The target is a C2 domain-containing protein from an uncultured Caudovirales phage, possibly a single domain of it: MADVEKLHYKIGLSGTYWDKKPIYSILVNDQVKETRQIDTASDEVFFVEFDCEVLEGPCTLKIRLENKENPDTVTDDTTEEFVILKDMLLNIESVEIDEIDLGNLLFTAKFIGDDPSRPVLDKCKHLGWNGAWTLEFTSPFYIWLLENI

The starting binder is an antibody Fv: VH: EVQLLESGGGVVQPGGSLRLSCAASGFTLSDYEMNWVRQAPGRGLEWVSAIRDQNGRTYYADSVKGRFTISRDNSKNTLYLQMNSLRAEDTAVYYCAKMVFAGSGEYSLNAIDYWGQGTLVTVSS VL: DIVMTQSPLSLPVTPGEPASISCRSSQSLLNEDGKYNLDWYLQKPGQSPQLLIYLASKRASGVPDRFSGSGSGTDFTLKISRVEAEDVGVYYCMQSKRVRLTFGQGTRLEIK

Structure prediction before any mutation:
């Protein structure tokens, strides 16, 4: 009745940065699977792979930016316009579950900042403040795919 | 919960001074551009002043420049507006307003996402 | 300064009918990200303004989907697909391309 499904995840990430490198976390059903500081060059894509068992029913995949601070964004203060000169971002490039590239299904995810004064963003793949990008899916995964294609 | 609570309004004669305060909670005030916006009775919204998040640079509407000073105290998480040489046309409800700081990589967001309740300043002889 | 011009300034509406409010800026509001720094606020009677729409077309959290924003360049529109009694108030457009924020004159929406 409460069946367990083992899923294979392959997540493509990159960090945009000019000084401090992003630290990210990946969580499945709120269990941390990886926390790491990016060691690739700015905007260079890398992949994280792991297996994770989930119980049948509602599931979440979360990707978090952990270490953004105010000075990691530099704005041009010589003008009266809002211009960003340098930034730190965590970029979600791709998500595969069981070798299926989720593609446009990633746009169902919501980005919720740790600071409650930040707006919740839909269709956000570039994380610019600390918080969680959350994709909701269900197990069995193939049923969820068929319902959302 | 994000809150902005203004205080310091009141009745004052022309040429007088007042200091408005805006106590912020639920976020770090210095991480965001903060504004004062006013509304004269029965009138529309008018921007008054801003202080930027990064360097604390200040900006003023021409109608208040030289008379008003925006400032903040980060240890108290509080924004201030010092108003000197007040005039009848300064009579208004004064709002503290928080900007959304752009930095998400997908959007340059500069909207006002939170407003205080306002504090009334009345300048009359 | 960027001048914001709203029309109409007064908008009586029968409940359940659509409403449309126009806003025009004296300069393009296109920012460096290819988006428009044009926002819409509602001030309900006796209340502070509240954000409805940002970046010309994005709904703020908790805003019903009967509200929509559109436009580009200098011409922007707020639409309410079916007006409800709770929508009464004054609607303002605002540009946030410059630090010197400027507002439209306001549109008073009333139920007739």
């Amino acid at each position: 009745m409460a069946d367990v499904e083992k899923l294979h995840y392959k997540i493509g990430l990159s960090g945009t940065y000019w000084d401090k490198k992003p630290i990210y976390s990946i969580l499945v059903n709120d269990q941390v699977k990886e926390t790491r500081q990016i060691d690739t060059a700015s905007d260079e894509v890398f992949f994280v792979e792991f297996d994770c068992e989930v119980l049948e029913g509602p599931c979440t995949l979360k990707i978090r930016l952990e270490n953004k601070e105010n000075p990691d964004t530099v704005t041009d203060d010589t003008t009266e316009e809002f211009v960003i000169l340098k930034d730190m971002l965590l970029n979600i490039e791709s998500v595969e579950i069981d070798e299926i590239d989720l593609g446009n299904l990633l746009f169902t995810a919501k980005f919720i900042g740790d600071d409650p004064s930040r707006p919740v963003l839909d269709k956000c793949k570039h994380l610019g403040w600390n918080g969680a990008w959350t994709l909701e899916f269900t197990s069995p995964f193939y049923i969820w795919l068929l319902e959302n294609i | 919960e994000v809150q902005l609570l203004e205080s310091g309004g009141g009745v004052v004669q022309p040429g007088g001074s007042l200091r408005l305060s805006c106590a912020a909670s639920g976020f770090t005030l210095s991480d965001y551009e903060m504004n004062w916006v006013r509304q004269a009775p029965g009138r529309g919204l008018e921007w008054v002043s801003a202080i930027r998040d990064q360097n604390g640079r200040t900006y003023y509407a021409d109608s208040v420049k030289g008379r008003f000073t925006i400032s903040r105290d980060n240890s108290k998480n509080t924004l201030y507006l010092q108003m000197n040489s007040l005039r009848a046309e300064d009579t208004a409800v004064y709002y503290c307003a928080k900007m959304v700081f752009a930095g998400s990589g997908e959007y340059s967001l500069n909207a006002i996402d939170y407003w205080g309740q306002g504090t009334l300043v009345t300048v009359s002889s | 300064d960027i001048v914001m011009t709203q029309s109409p300034l007064s908008l009586p509406v029968t409940p359940g009918e659509p409403a449309s409010i126009s806003c025009r800026s004296s300069q393009s509001l296109l920012n460096e990200d290819g988006k428009y720094n044009l926002d819409w606020y509602l001030q309900k009677p006796g209340q502070s303004p509240q954000l409805l729409i940002y970046l010309a077309s994005k709904r703020a959290s908790g805003v019903p989907d009967r509200f929509s924003g559109s436009g580009s360049g200098t011409d922007f529109t707020l639409k309410i697909s079916r007006v409800e009694a709770e929508d009464v108030g004054v609607y303002y457009c605002m540009q946030s391309k410059r630090v010197r924020l400027t507002f439209g004159q306001g549109t008073r929406l009333e139920i007739k």

Numbering runs sequentially along each chain. Binder residues carry the prefix VH or VL, and residues without a prefix belong to the target. The site consists mostly of loops. One stretch, from N70 to D87, is rich in acidic residues and includes the hydrophobic F82, V83 and I84. It faces CDR-H2, CDR-H3 and the light chain. Another, from D115 to W129, faces CDR-H1, CDR-H3 and the VH N-terminus.

All structures and binding effects here are computed and have not been tested by experiment. Each mutant is compared with the parent, meaning the best design so far.

We begin with VH R52->D. This CDR-H2 arginine lies at the edge of contact with D76, D77, E81 and F82. The replacement is predicted to impair binding. The aspartate finds no lasting partner, and nearby VH N55 loses its hydrogen bond to D77. A likely reason is charge: an arginine can complement an acidic loop without gripping it, whereas a carboxylate is repelled.

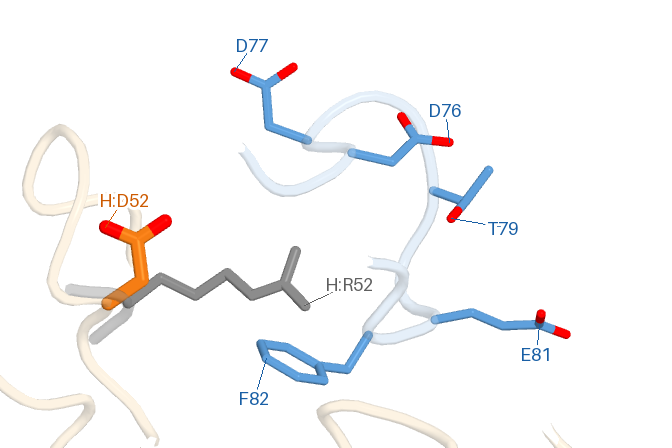
VH R52->D beside D76, D77, E81 and F82, with the old side chain gray, the new one orange and target residues blue. The close-ups each come from a single predicted structure, whose polar contacts are dashed; the discussion ignores those that don't recur across predictions.

Next comes VH D31->K/R52->K/N55->Y. In the parent, VH D31 grazes N70, VH R52 borders the acidic loop, and VH N55 hydrogen-bonds to D77. This combination is predicted to be severely damaging. The model cannot place the antibody reliably, so there are no new contacts to read. A bulky tyrosine may fit poorly against D77, but the three replacements cannot be separated.

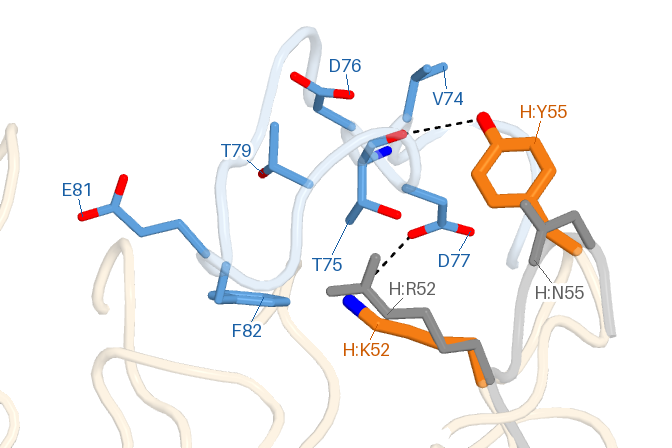
VH R52->K/N55->Y with the target loop around D76, D77 and F82.

VH G103->R puts a long cationic side chain into CDR-H3, where the glycine only skirts K68, I84, D87, L89, G128 and W129. The mutant outperforms the parent in silico and takes its place. The arginine itself makes only glancing contacts, but its neighbors change. VH F101 reaches V83, while VH S104 and VH G105 hydrogen-bond to the backbone of G128 and H126, respectively. VH E106 stops packing against H126. The arginine probably helps the loop settle into a better shape, and its charge may suit nearby D87.

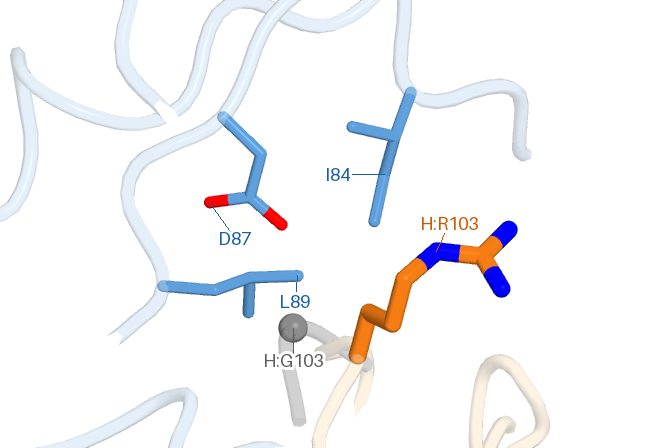
VH G103->R near I84, D87 and L89.

In VH Q54->K, the CDR-H2 glutamine being replaced now only brushes N70. The change is predicted to be deleterious. The lysine merely grazes T73, and across the site VH F27 and VH Y32 lose their contacts with S117, although VH D31 also moves away from the like-charged D115. This suggests a shift in the whole pose that costs more than it returns.

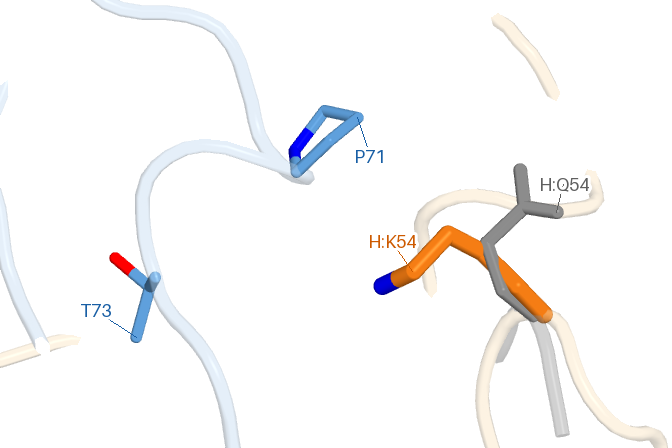
VH Q54->K near P71 and T73, with the old binder superimposed on the new pose.

The following mutant is VH Y59->R/R103->G with VL L101->F. VH Y59 rests against E80, VH R103 lies loosely by I84, D87 and L89, and VL L101 is just within reach of F82. In silico it underperforms by a wide margin. No trustworthy complex emerges. The starting design docks with glycine at VH 103, so that reversion is unlikely to be the whole explanation. Disturbing the surface facing E80 and F82 may also matter.

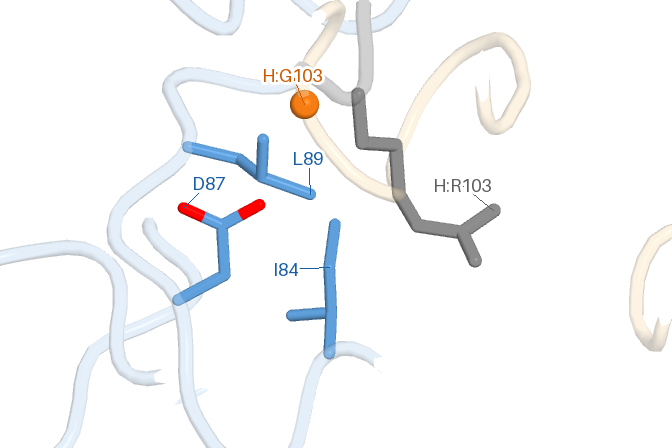
VH R103->G beside I84, D87 and L89.

VH G26->E/Y114->F with VL V99->A touches both ends of the site. VH G26 sits near D115 and P116, and VH Y114 leans on S117. VL V99 packs against E80 and F82 and shares a backbone hydrogen bond with E80. Together the replacements are predicted to impair binding greatly. Neither new VH residue holds a contact. The alanine keeps the backbone bond and F82 but no longer packs against E80. The VH Y32 bond to S117 and the VL R100 salt bridge to E80 also disappear, so both ends seem to loosen.

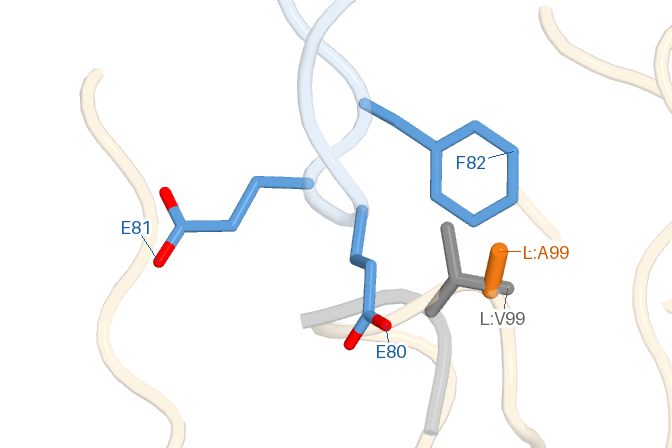
VL V99->A against E80, E81 and F82.

Now consider VH R57->K/E106->N with VL R98->N. VH R57 hydrogen-bonds to the D77 backbone and VH E106 to H126, while VL R98 forms a salt bridge with E80 and lies against E81. The set is predicted to be neutral, and the parent is kept. Lysine preserves the bond to D77, and the asparagines still touch H126 and E81, respectively. The lost polar interactions are apparently dispensable, perhaps because exposed ones compete with water.

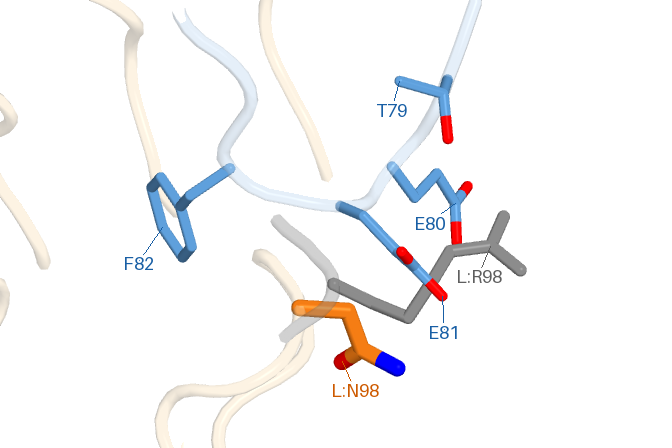
VL R98->N near E80, E81 and F82.

VL S96->A removes a hydroxyl from a CDR-L3 residue that has only marginal contact with F82. This mutant underperforms in silico. The alanine is just as peripheral, yet distant contacts rearrange. VH D31 and VH D53 gain hydrogen bonds to N70, and VH R52 bonds to T75, while VH V2 and VH F27 leave S117. The local contacts do not explain the result, but once again a predicted loss coincides with a looser hold on S117.

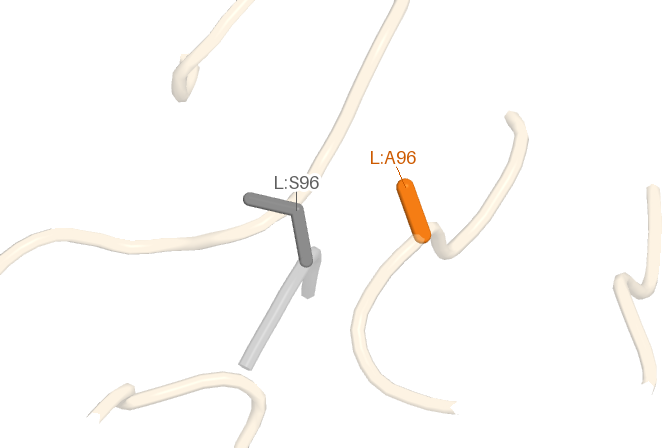
VL S96->A, with no target residue close enough to be drawn.

VH G26->N/Q54->K with VL R98->K revisits three positions. VH G26 and VH Q54 have faint contacts, with D115 and P116 and with N70 respectively, and VL R98 has its salt bridge to E80. The combination is predicted to be advantageous and becomes the parent. VH K54 now hydrogen-bonds to the side chain and backbone of N70 and lies along T73 and T75, and VH D53 also bonds to N70. VH N26 stays peripheral, and VL K98 gives up the salt bridge. Since VH Q54->K alone was predicted to be deleterious, its value seems to depend on the accompanying replacements and the pose they allow.

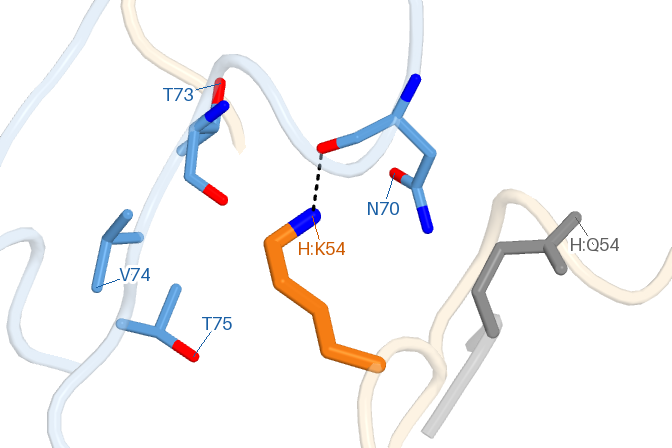
VH Q54->K alongside N70, T73, V74 and T75.

In VH N26->L/F101->Y/Y114->D, the asparagine lies at the margin near D115 and P116, the phenylalanine nestles among T75, F82, V83 and I84, and the tyrosine contacts S117. These replacements are predicted to be damaging. VH L26 remains marginal. VH Y101 adds hydrogen bonds to the backbone of V83 and I84, but VH D114 loses S117, VH D53 releases N70, and VH K54 loses its bond to the N70 backbone. The new bonds probably fail to repay these losses.

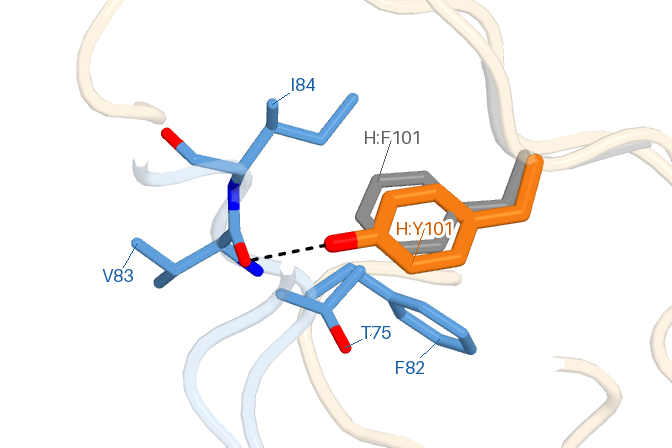
VH F101->Y among T75, F82, V83 and I84.

VH K98->H/F101->Y with VL K98->M tests that tyrosine in different company. VH K98 lies against S117 and hydrogen-bonds to its backbone, VH F101 occupies its largely hydrophobic niche, and VL K98 skims E80, E81 and F82. The mutant is predicted to be strongly deleterious. The tyrosine keeps its packing and bonds to the F82 backbone, and the methionine settles against E80 and E81. However, the shorter histidine loses S117, as do VH V2 and VH F27. That detachment is a plausible cause, though the tyrosine, never tested alone, may contribute.

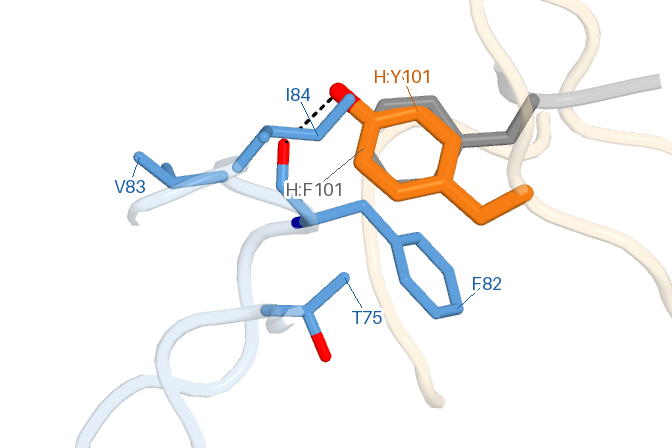
VH F101->Y next to T75, F82, V83 and I84.

Then comes VH R103->W/G105->F with VL Y54->S. VH R103 now contacts L89, VH G105 shares a backbone hydrogen bond with H126, and the framework residue VL Y54 grazes L121. The changes are predicted to impair binding. Tryptophan spreads across I84, D87 and L89, but the phenylalanine and serine make no stable contact. VH S104 loses its bonds to the H126 and G128 backbone, and VH D53 its bond to N70. Glycine permits backbone angles that phenylalanine disfavors, so the loop may have lost the shape those backbone bonds require.

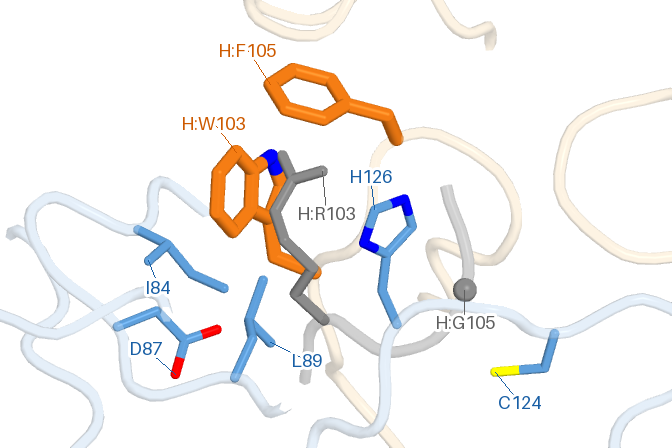
VH R103->W/G105->F near I84, D87, L89, C124 and H126.

VH D113->N with VL E32->S removes two negative charges. The aspartate sits just off S117 and P119, and the CDR-L1 glutamate lightly touches V83. The pair is predicted to be beneficial and is carried forward. VH N113 hydrogen-bonds to the S117 backbone, VH V100 packs against P119, and VL S32 remains peripheral. An amide can donate a hydrogen bond where a carboxylate cannot, and less negative charge should suit this acidic target. Either replacement, or both, may be responsible.

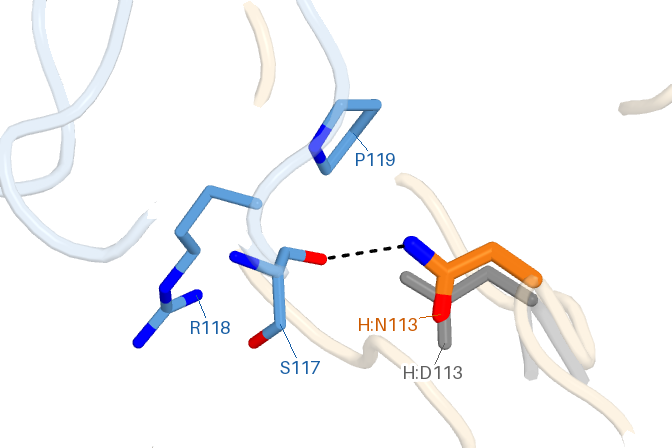
VH D113->N beside S117, R118 and P119.

In VH N55->S/M99->L/L109->I, the asparagine hydrogen-bonds to D77, the methionine contacts F82, and the leucine lies against W129. This mutant is predicted to improve binding and is adopted. The serine fits against D77 and bonds to it through both side chain and backbone. VH L99 retains F82, VH I109 only grazes P119, and VH Y107 gains L121. Contacts from VH V100 to P119, VH R103 to L89 and VH G105 to H126 are lost. The closer fit at D77 is an attractive explanation, but it is not isolated.

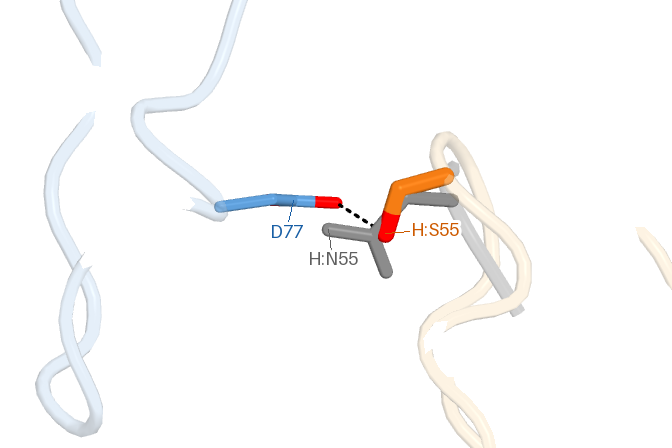
VH N55->S at D77.

The best design thus carries VH G26->N/Q54->K/N55->S/M99->L/G103->R/L109->I/D113->N and VL E32->S/R98->K. It is predicted to bind far better than the starting design, with a confidently modeled interface: VH: EVQLLESGGGVVQPGGSLRLSCAASNFTLSDYEMNWVRQAPGRGLEWVSAIRDKSGRTYYADSVKGRFTISRDNSKNTLYLQMNSLRAEDTAVYYCAKLVFARSGEYSINAINYWGQGTLVTVSS VL: DIVMTQSPLSLPVTPGEPASISCRSSQSLLNSDGKYNLDWYLQKPGQSPQLLIYLASKRASGVPDRFSGSGSGTDFTLKISRVEAEDVGVYYCMQSKKVRLTFGQGTRLEIK

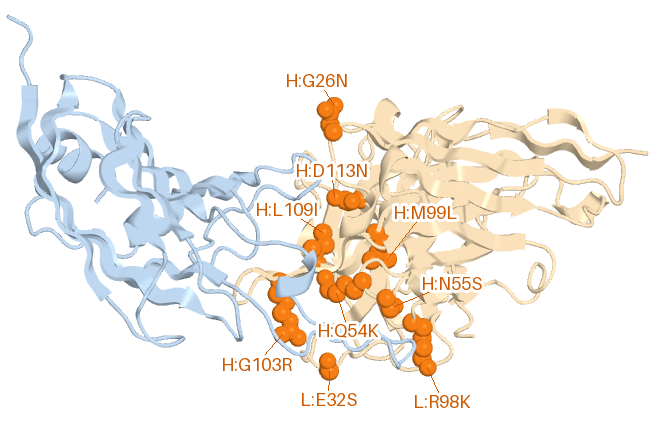
The final complex, with the target pale blue, the binder pale orange and side chains that differ from the start as orange spheres.

The predictions favor a binder that holds both stretches of the site at once. Around D115 to R118, they favor aromatics at VH 27, 32 and 114, with a long hydrogen-bond donor at VH 98 and a neutral amide at VH 113. Around F82 to I84, they favor hydrophobic side chains at VH 99, VH 101 and VL 99. The acidic loop suits positive residues at VH 52, VH 57 and VL 100, and a small polar one at VH 55. In CDR-H3, arginine at VH 103, serine at VH 104 and glycine at VH 105 suit the approach to H126 and G128. Lysine at VH 54 is favored only in a context that lets it engage N70.

The predictions disfavor an acid at VH 52 and removal of the VL S96 hydroxyl. Bulky residues at VH 55 and VH 105 are also suspect, though they appear only in combinations. Above all, the predictions argue against gaining a contact elsewhere at the price of the hold on S117.